# An antibody Fv against a WGR domain: reading the interface side chain by side chain

A proline in the target's C-terminal tail is the landmark of this site, with heavy and light chain loops meeting around it. The target is a WGR domain-containing protein from a Candidatus Competibacteraceae bacterium. All structures and binding changes here come from computation, not experiment.

Target: MNQEVQPWVRLRWEKSTRHYEACLHPDLWGEWMLTVGWGRRGTRLGQMRDRPCASYAEGAARLAAVGKRRAQRGYRTVPGC

Starting Fv: VH: EVQLQQSGVELVRAGSSVKMSCKASGYAVSTYGINWVKQRPGQGLEWIGYNLSLVGLTTYNEKFKGKTTLTVDKSSNTAYMQLRSLTSEDSAVYFCARSRDNGNRGTLAYWGQGTTLTVSS VL: DIQMTQIPSSLSASLGDRVSISCRASQDISNYLNWYQQKPDGTIKLLIYFASKLYSGVPSRFSGSGSGTDYSLTISNLEQEDIATYFCQQALQYPLTFGGGTKLEIK

Modelled complex:
């Protein structure tokens, strides 16, 4: 199998005036983190939460679950963050 | 080095289906988005849809919903696009293209060579 | 959907010329604008992303500019290998959409 390094993944969803973002990334020590943020589009007002992950695979699965919940709640994904 | 190798020329009858392949090398196909783009002779480019298998995300251009199914086979490192109920309007060159990264998935940095589909009556 | 209008549809120029291609979006796309080159054999390459950033391996005679709804691709010191069709594309929202293309020929 051809393999590249485990890439960061940044997803953004939008619904009306609201947005939701999630980023699978390593911290400074190489531990995988899932950072989620949400609020109103076009403002700096919002909330953010960091969740450590046991592995990249766990992080990817949690990110997939975030996306599923956003879709169920009527959010649409956009190309960039 | 990232490369996308597409399946060869397809000549198919109207009313049938076709499944095109896009084999990735230099990375694991599931970890970046694969986009599909249609180009009819002498016309511009139309985005069909996008699949990021790592997180189960598929997005279709509404114009192509019902016509198109996008899938990925991780064991062969290959993305697929199936077109159904073919008509002459489906005759085109079809490209697969990988997103530049997973932060801006709309920038298409790596392109396959294209698959030419001809639909005959 | 965001509509992309590209002008001119075709362009004929001489070697060494400086040419510009215009791309207008139907709404503000906040520099989420890419440029692609399609050679006569059909192969497509990314040239410019995020309105003005030169993609790796692309000659510096290519440049992008603009903001809001109005964007340009400029090719300085035109070379024979620049014979191609050029497309702009917005990446602000799905569906991704392309301009109609500009076919460049060298006379």
């Amino acid at each position: 199998m051809n393999q590249e390094v485990q890439p960061w993944v940044r997803l953004r969803w939008e619904k009306s005036t609201r947005h939701y973002e999630a980023c699978l990334h390593p911290d400074l020590w190489g531990e995988w983190m899932l950072t989620v943020g949400w609020g109103r589009r076009g403002t700096r007002l919002g909330q953010m939460r960091d969740r450590p992950c046991a592995s990249y695979a766990e992080g990817a699965a949690r990110l997939a679950a975030v996306g599923k919940r956003r879709a169920q709640r009527g959010y649409r994904t956009v190309p960039g963050c | 080095e990232v490369q996308l190798q597409q399946s060869g020329v397809e000549l198919v009858r109207a009313g049938s289906s076709v499944k095109m392949s896009c084999k990735a090398s230099g990375y694991a196909v599931s970890t970046y988005g694969i986009n599909w783009v249609k180009q009819r002779p002498g016309q511009g480019l139309e985005w069909i849809g996008y699949n990021l298998s790592l997180v189960g995300l598929t997005t279709y251009n509404e114009k192509f919903k019902g016509k198109t199914t996008l899938t990925v086979d991780k064991s062969s490192n290959t993305a697929y696009m199936q077109l159904r109920s073919l008509t002459s309007e489906d005759s085109a060159v079809y490209f697969c293209a990988r997103s530049r990264d997973n932060g801006n998935r709309g920038t298409l940095a790596y392109w396959g060579q294209g698959t030419t589909l001809t639909v005959s009556s | 959907d965001i509509q992309m209008t590209q002008i001119p549809s075709s362009l004929s120029a001489s070697l060494g010329d400086r040419v510009s291609i215009s791309c207008r979006a139907s709404q503000d796309i906040s520099n989420y604008l890419n440029w692609y080159q399609q050679k006569p054999d059909g192969t497509i390459k990314l040239l410019i992303y995020f309105a003005s950033k030169l993609y790796s391996g692309v000659p510096s005679r290519f440049s992008g500019s603009g903001s809001g709804t109005d964007y340009s691709l400029t090719i300085s010191n035109l070379e024979q290998e620049d014979i191609a069709t050029y497309f702009c594309q917005q990446a602000l929202q799905y569906p991704l959409t392309f301009g109609g293309g500009t076919k460049l020929e060298i006379k």

H: and L: mark heavy and light chain residues, numbered sequentially along each chain, and unprefixed residues belong to the target. That proline, Pro79, starts out against H:Arg105, L:Tyr94 and L:Leu96. CDR-H3 also follows Trp8 through Leu11, CDR-H1 covers Pro7, and CDR-H2 meets the helix bearing Tyr56 through Lys68. Each design is compared with the baseline, the best design up to that point.

## The rim and the C-terminal tail

H:A28I/H:G56E is predicted to stabilize the complex. H:Ala28 only grazes Gln3 and Glu4, whereas the longer isoleucine rests against Val5. H:Glu56 reaches Ala64, where glycine had no stable contact, although H:Arg105 loses its hydrogen bond to Thr77. Either new contact could explain the gain, and both substitutions enter the baseline.

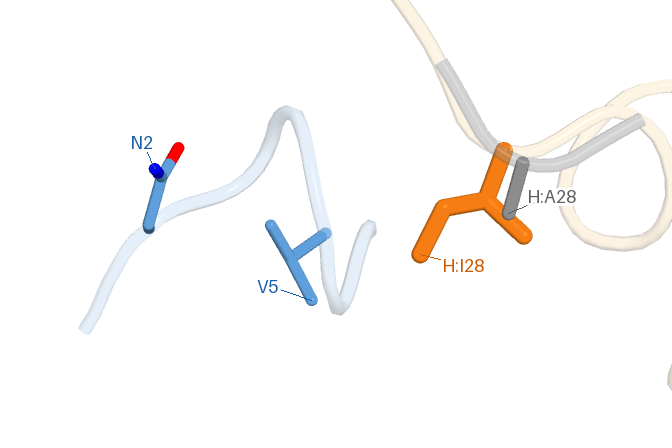
H:A28I near Asn2 and Val5, with the old side chain gray, the new one orange and target residues blue. The close-ups each come from a single predicted structure, whose polar contacts are dashed; only those that persist from model to model count as bonds in the text.

With L:Y32I, predicted binding is essentially unchanged. The CDR-L1 tyrosine lies against Cys81, while isoleucine makes no lasting contact and H:Arg105 regains its bond to Thr77. The ring's contact seems dispensable, but the baseline stays.

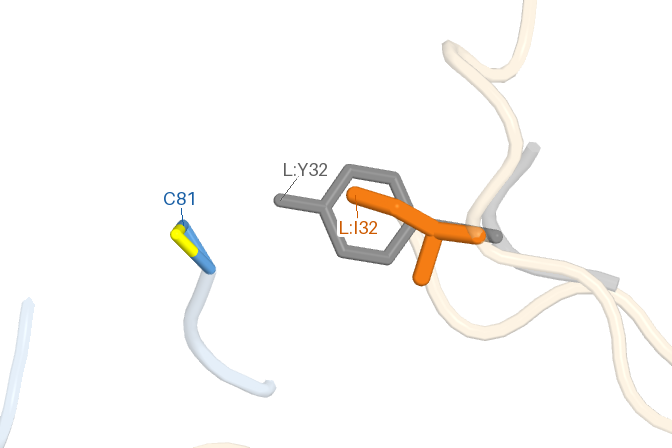
L:Y32I beside Cys81.

H:G106W/L:A91F ranks far worse. Both original residues are tiny and just brush Pro79. The variant cannot be placed reliably, so its contacts are unknown. Large rings plausibly crowd the space around the proline, though neither can be blamed individually.

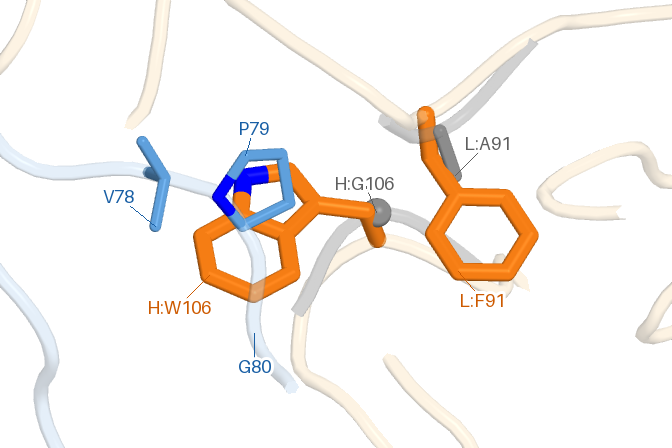
H:G106W/L:A91F laid onto the baseline pose, with Val78, Pro79 and Gly80.

## The CDR3 loops and the N-terminal segment

H:G103E improves predicted binding and joins the baseline. Glycine only skims Arg10 and the tail. Glutamate lies along Arg10 and forms a main-chain hydrogen bond with Cys81, and an acid beside an arginine is a reasonable match. However, the H:Arg105 side chain also trades bonds to the Arg10 and Pro79 backbone for one to Thr77, so the cause may be spread across the loop.

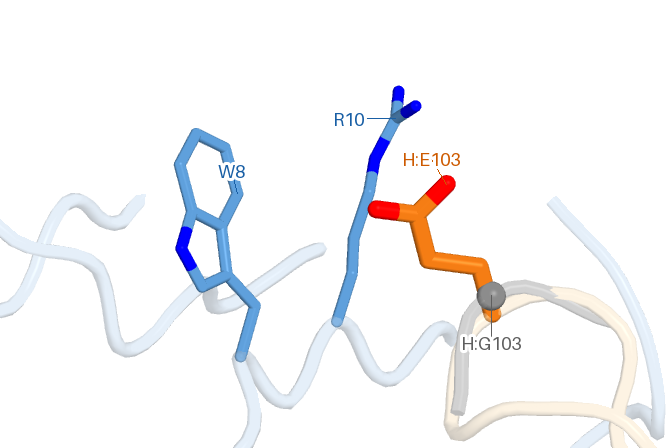
H:G103E with Trp8 and Arg10.

L:Y94S is predicted to destabilize the complex severely. Tyrosine spans Thr77, Val78 and Pro79, while serine hardly reaches the proline. Contacts also shift at H:Arg105 and L:Tyr32, but the likeliest cause is losing a broad aromatic face, a classic partner for proline.

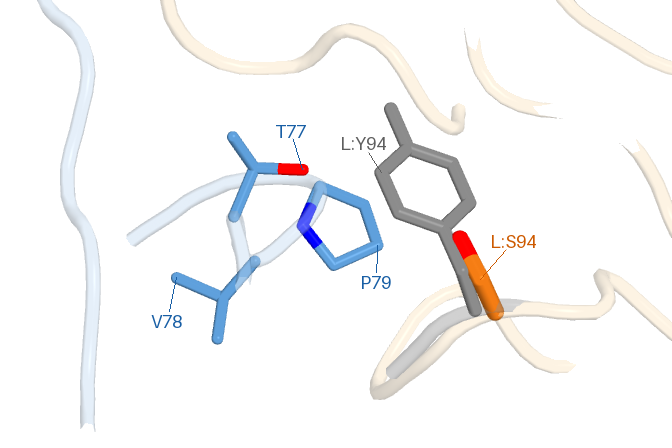
L:Y94S against Thr77, Val78 and Pro79.

H:I28T/L:Q93S ranks about level with the baseline. Threonine gives up the Val5 contact, serine remains as marginal to Pro79 as glutamine, and H:Asn102 loses its bond to the Trp8 backbone. This hints that H:Glu56 mattered more than H:Ile28 in the earlier pair, without isolating it.

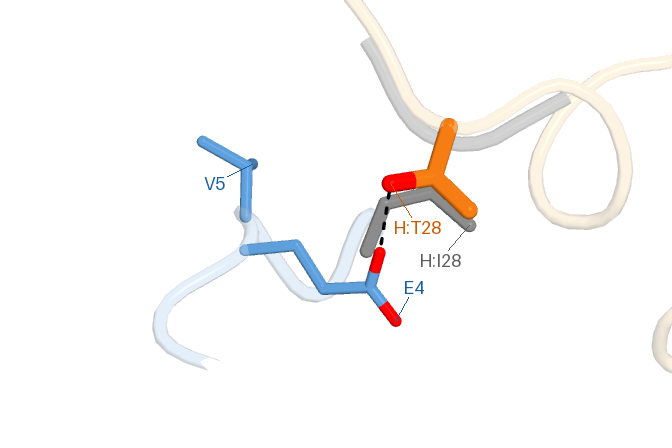
H:I28T near Glu4 and Val5.

H:N102F leaves predicted binding about where it was. Asparagine touches Val9 and hydrogen-bonds to the backbone of Trp8 and, through its own main chain, Arg10. Phenylalanine instead leans on Trp8 and Arg10, apparently an even exchange of hydrogen bonds for surface contact. Asparagine stays.

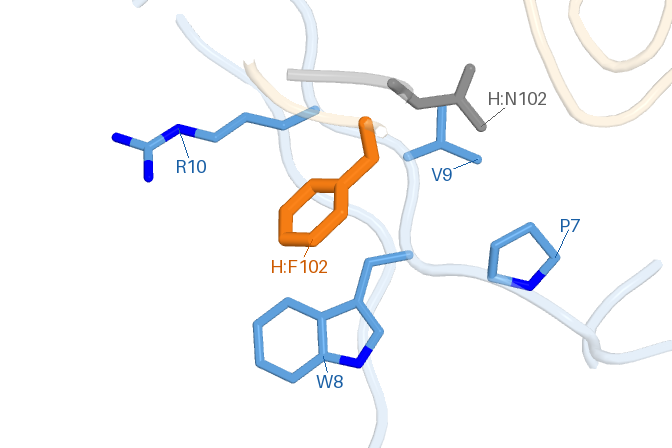
H:N102F beside Pro7, Trp8, Val9 and Arg10.

Predicted binding is reduced by L:Y94M. Methionine keeps the Pro79 contact but misses Thr77 and Val78. The penalty is smaller than for serine, which suggests that the position rewards coverage of this whole stretch, with a flexible hydrophobic chain only a partial substitute.

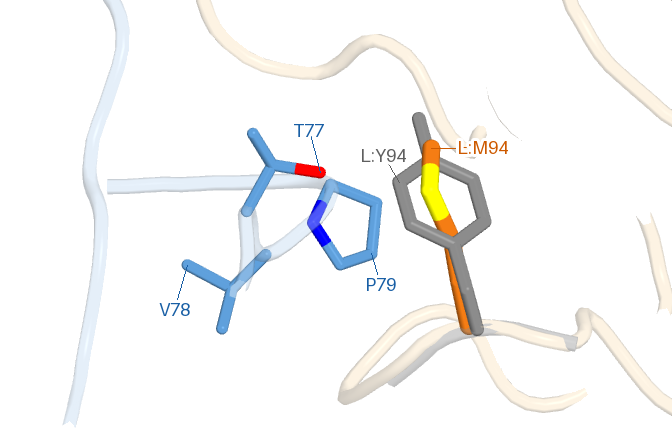
L:Y94M against Thr77, Val78 and Pro79.

## CDR-H2, the helix and the neighboring strand

H:V55F ranks worse. Valine sits on Leu63 and Ala64, while phenylalanine keeps Leu63 and swaps Ala64 for Val9 and Ala60. Meanwhile H:Leu54 loses Tyr56, and H:Asn102 loses its bond to Trp8. The ring seems to find room at its neighbors' expense.

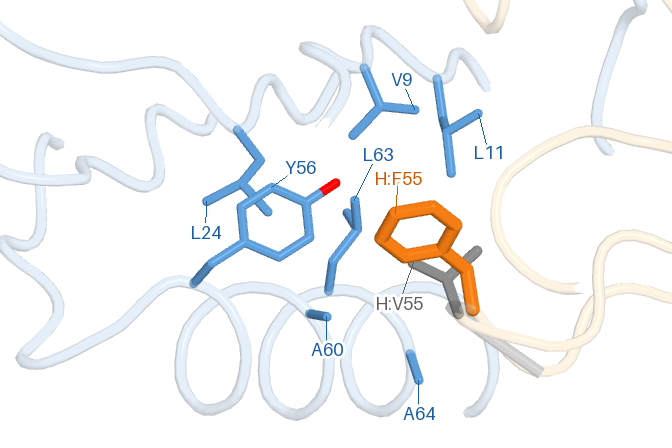
H:V55F among Val9, Tyr56, Ala60, Leu63 and Ala64.

A large drop in predicted binding follows H:V55W/H:R105S, and no dependable pose emerges. Tryptophan is bulkier still at the Leu63 and Ala64 contact. Serine replaces an arginine that touches Leu11 and Pro79 and hydrogen-bonds along the tail. Crowding, lost contact or both could be responsible.

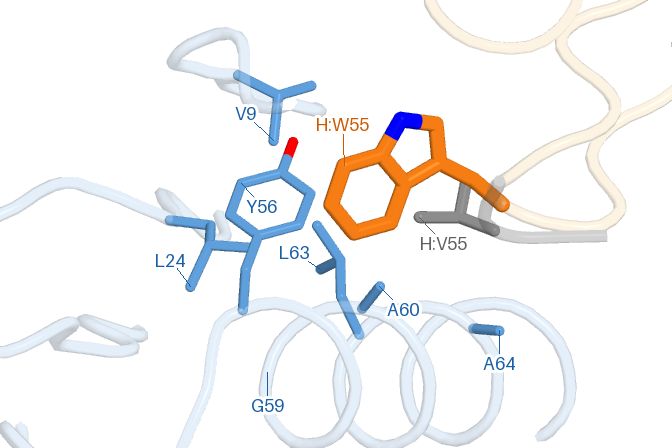
H:V55W among Val9, Tyr56, Ala60, Leu63 and Ala64.

H:L57M makes no real difference to the ranking and is not kept. Leucine contacts Leu11, and methionine contacts Trp13 instead. One hydrophobic partner appears about as useful as the other.

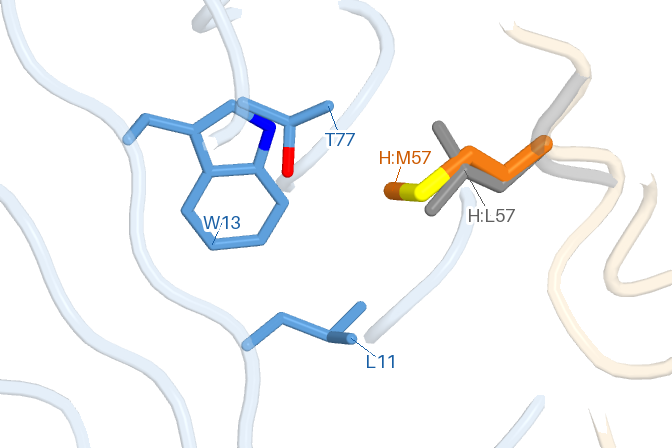
H:L57M near Leu11, Trp13 and Thr77.

## CDR-H3 between strand and tail, and the flanking loops

H:R105H is predicted to stabilize the complex and is carried forward. Histidine keeps arginine's contacts with Leu11 and Pro79, including the main-chain bond to the proline. It gives up hydrogen bonds to Thr77 and the Val78 backbone, and makes one to the Arg10 backbone. A compact polar ring may fit between strand and tail better than a long, charged chain whose bonds vary from model to model.

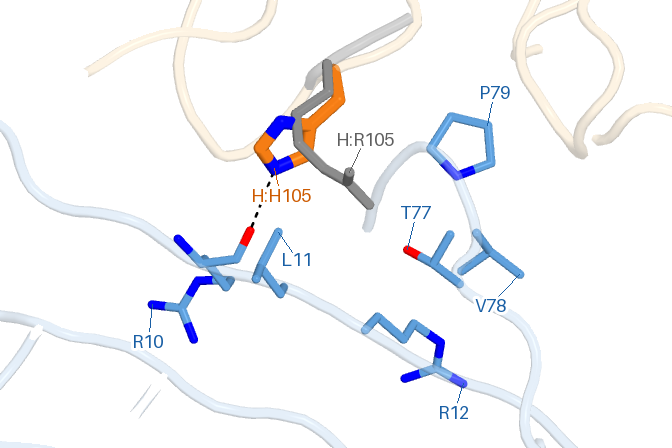
H:R105H between Arg10, Leu11, Thr77, Val78 and Pro79.

For H:Y32I, predicted binding holds steady and the baseline stands. Tyrosine and isoleucine both rest on Pro7, so this proline does not seem to need an aromatic partner here. Elsewhere, H:Leu57 takes over the Thr77 contact from H:Thr59.

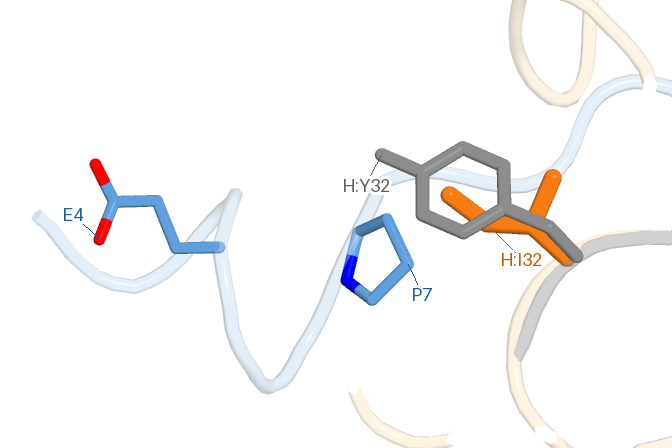
H:Y32I near Glu4 and Pro7.

The reversion H:E103G ranks about the same. In this baseline glutamate forms a salt bridge with Arg10, which glycine cannot. H:Asn102 gains contact with Trp8 and H:Asn104 bonds to the Gly80 backbone, while H:Glu56, H:Thr59 and L:Leu96 lose contacts. Loop adjustments may compensate, or the glutamate may matter less with H:His105 present. It stays, but its earlier benefit looks dependent on context.

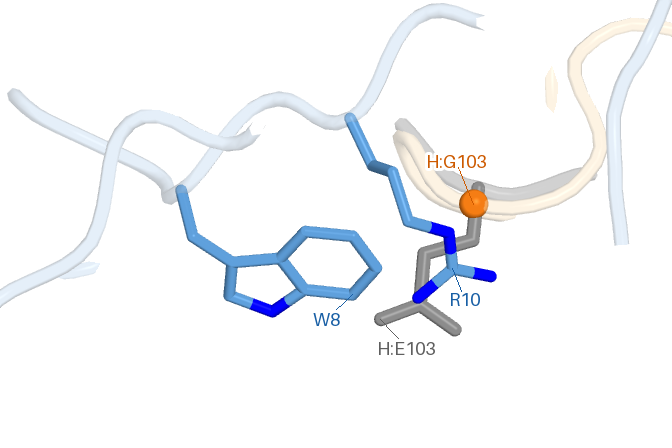
H:E103G with Trp8 and Arg10.

H:N104L/L:Q93W has no clear effect on predicted binding and is set aside. Leucine, like asparagine, only brushes Pro79. Tryptophan reaches Glu14, Arg76 and Val78, well beyond glutamine's light touch on the proline, and smaller gains appear at Thr77 and Gly80. The contacts do not explain why this brings no benefit.

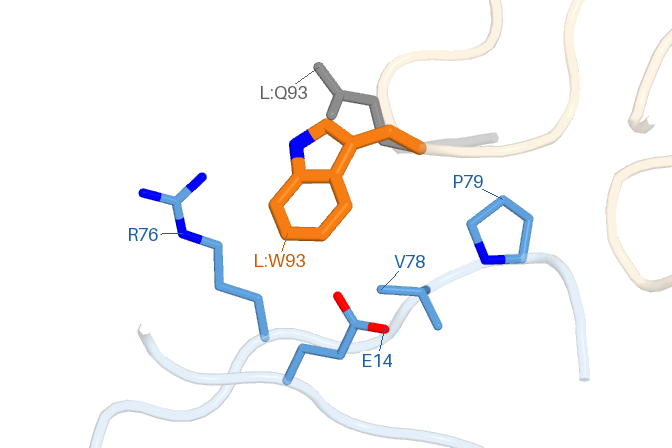
L:Q93W with Glu14, Arg76, Val78 and Pro79.

Predicted binding is effectively unchanged with H:G26L, which is not adopted. Glycine has no persistent contact and leucine merely grazes Glu4, so the position is probably too peripheral to matter.

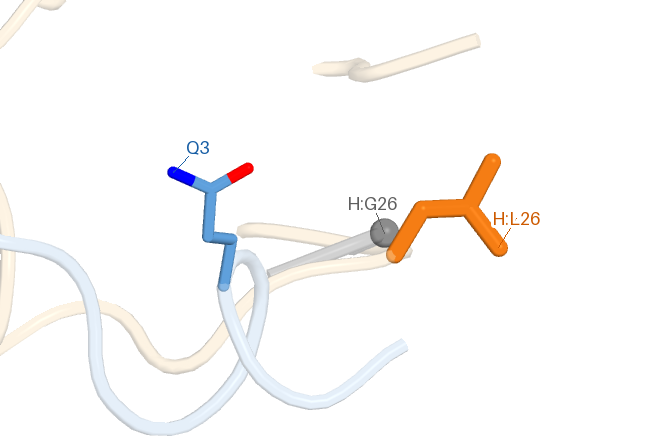
H:G26L near Gln3.

## What this target wants from a binder

The best design carries H:A28I/H:G56E/H:G103E/H:R105H. It ranks far better than the start, and its interface is modelled with confidence.

Final Fv: VH: EVQLQQSGVELVRAGSSVKMSCKASGYIVSTYGINWVKQRPGQGLEWIGYNLSLVELTTYNEKFKGKTTLTVDKSSNTAYMQLRSLTSEDSAVYFCARSRDNENHGTLAYWGQGTTLTVSS VL: DIQMTQIPSSLSASLGDRVSISCRASQDISNYLNWYQQKPDGTIKLLIYFASKLYSGVPSRFSGSGSGTDYSLTISNLEQEDIATYFCQQALQYPLTFGGGTKLEIK

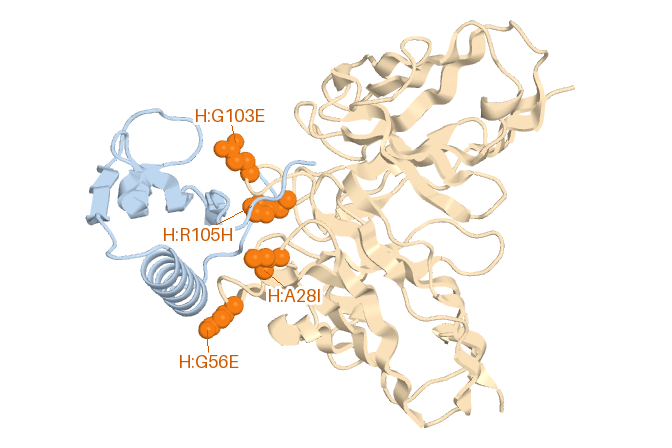
The final complex, with the target pale blue, the binder pale orange and the substituted side chains as orange spheres.

The predictions favor a close fit around Pro79. Keep a broad aromatic at L:94, where tyrosine covers Thr77 through Pro79 and outranks both methionine and serine. At H:105 they favor histidine, which touches Leu11 and Pro79 while hydrogen-bonding to the Arg10 backbone. L:Leu96 completes this patch, though it was never varied.

On the helix they favor a compact hydrophobe at H:55, beside H:Leu54. Acids suit the basic residues nearby: in the final model H:Glu56 pairs with Lys68 and H:Glu103 with Arg10. The evidence for these is softer, since the former was never tested alone and the latter can revert with little predicted cost.

The substitutions tried at H:26, H:32, H:57, H:102 and L:32 are all roughly neutral, as are the paired ones at H:28, H:104 and L:93. The predictions argue against shrinking L:Tyr94, putting a large aromatic at H:55, or placing big rings at H:106 and L:91 together.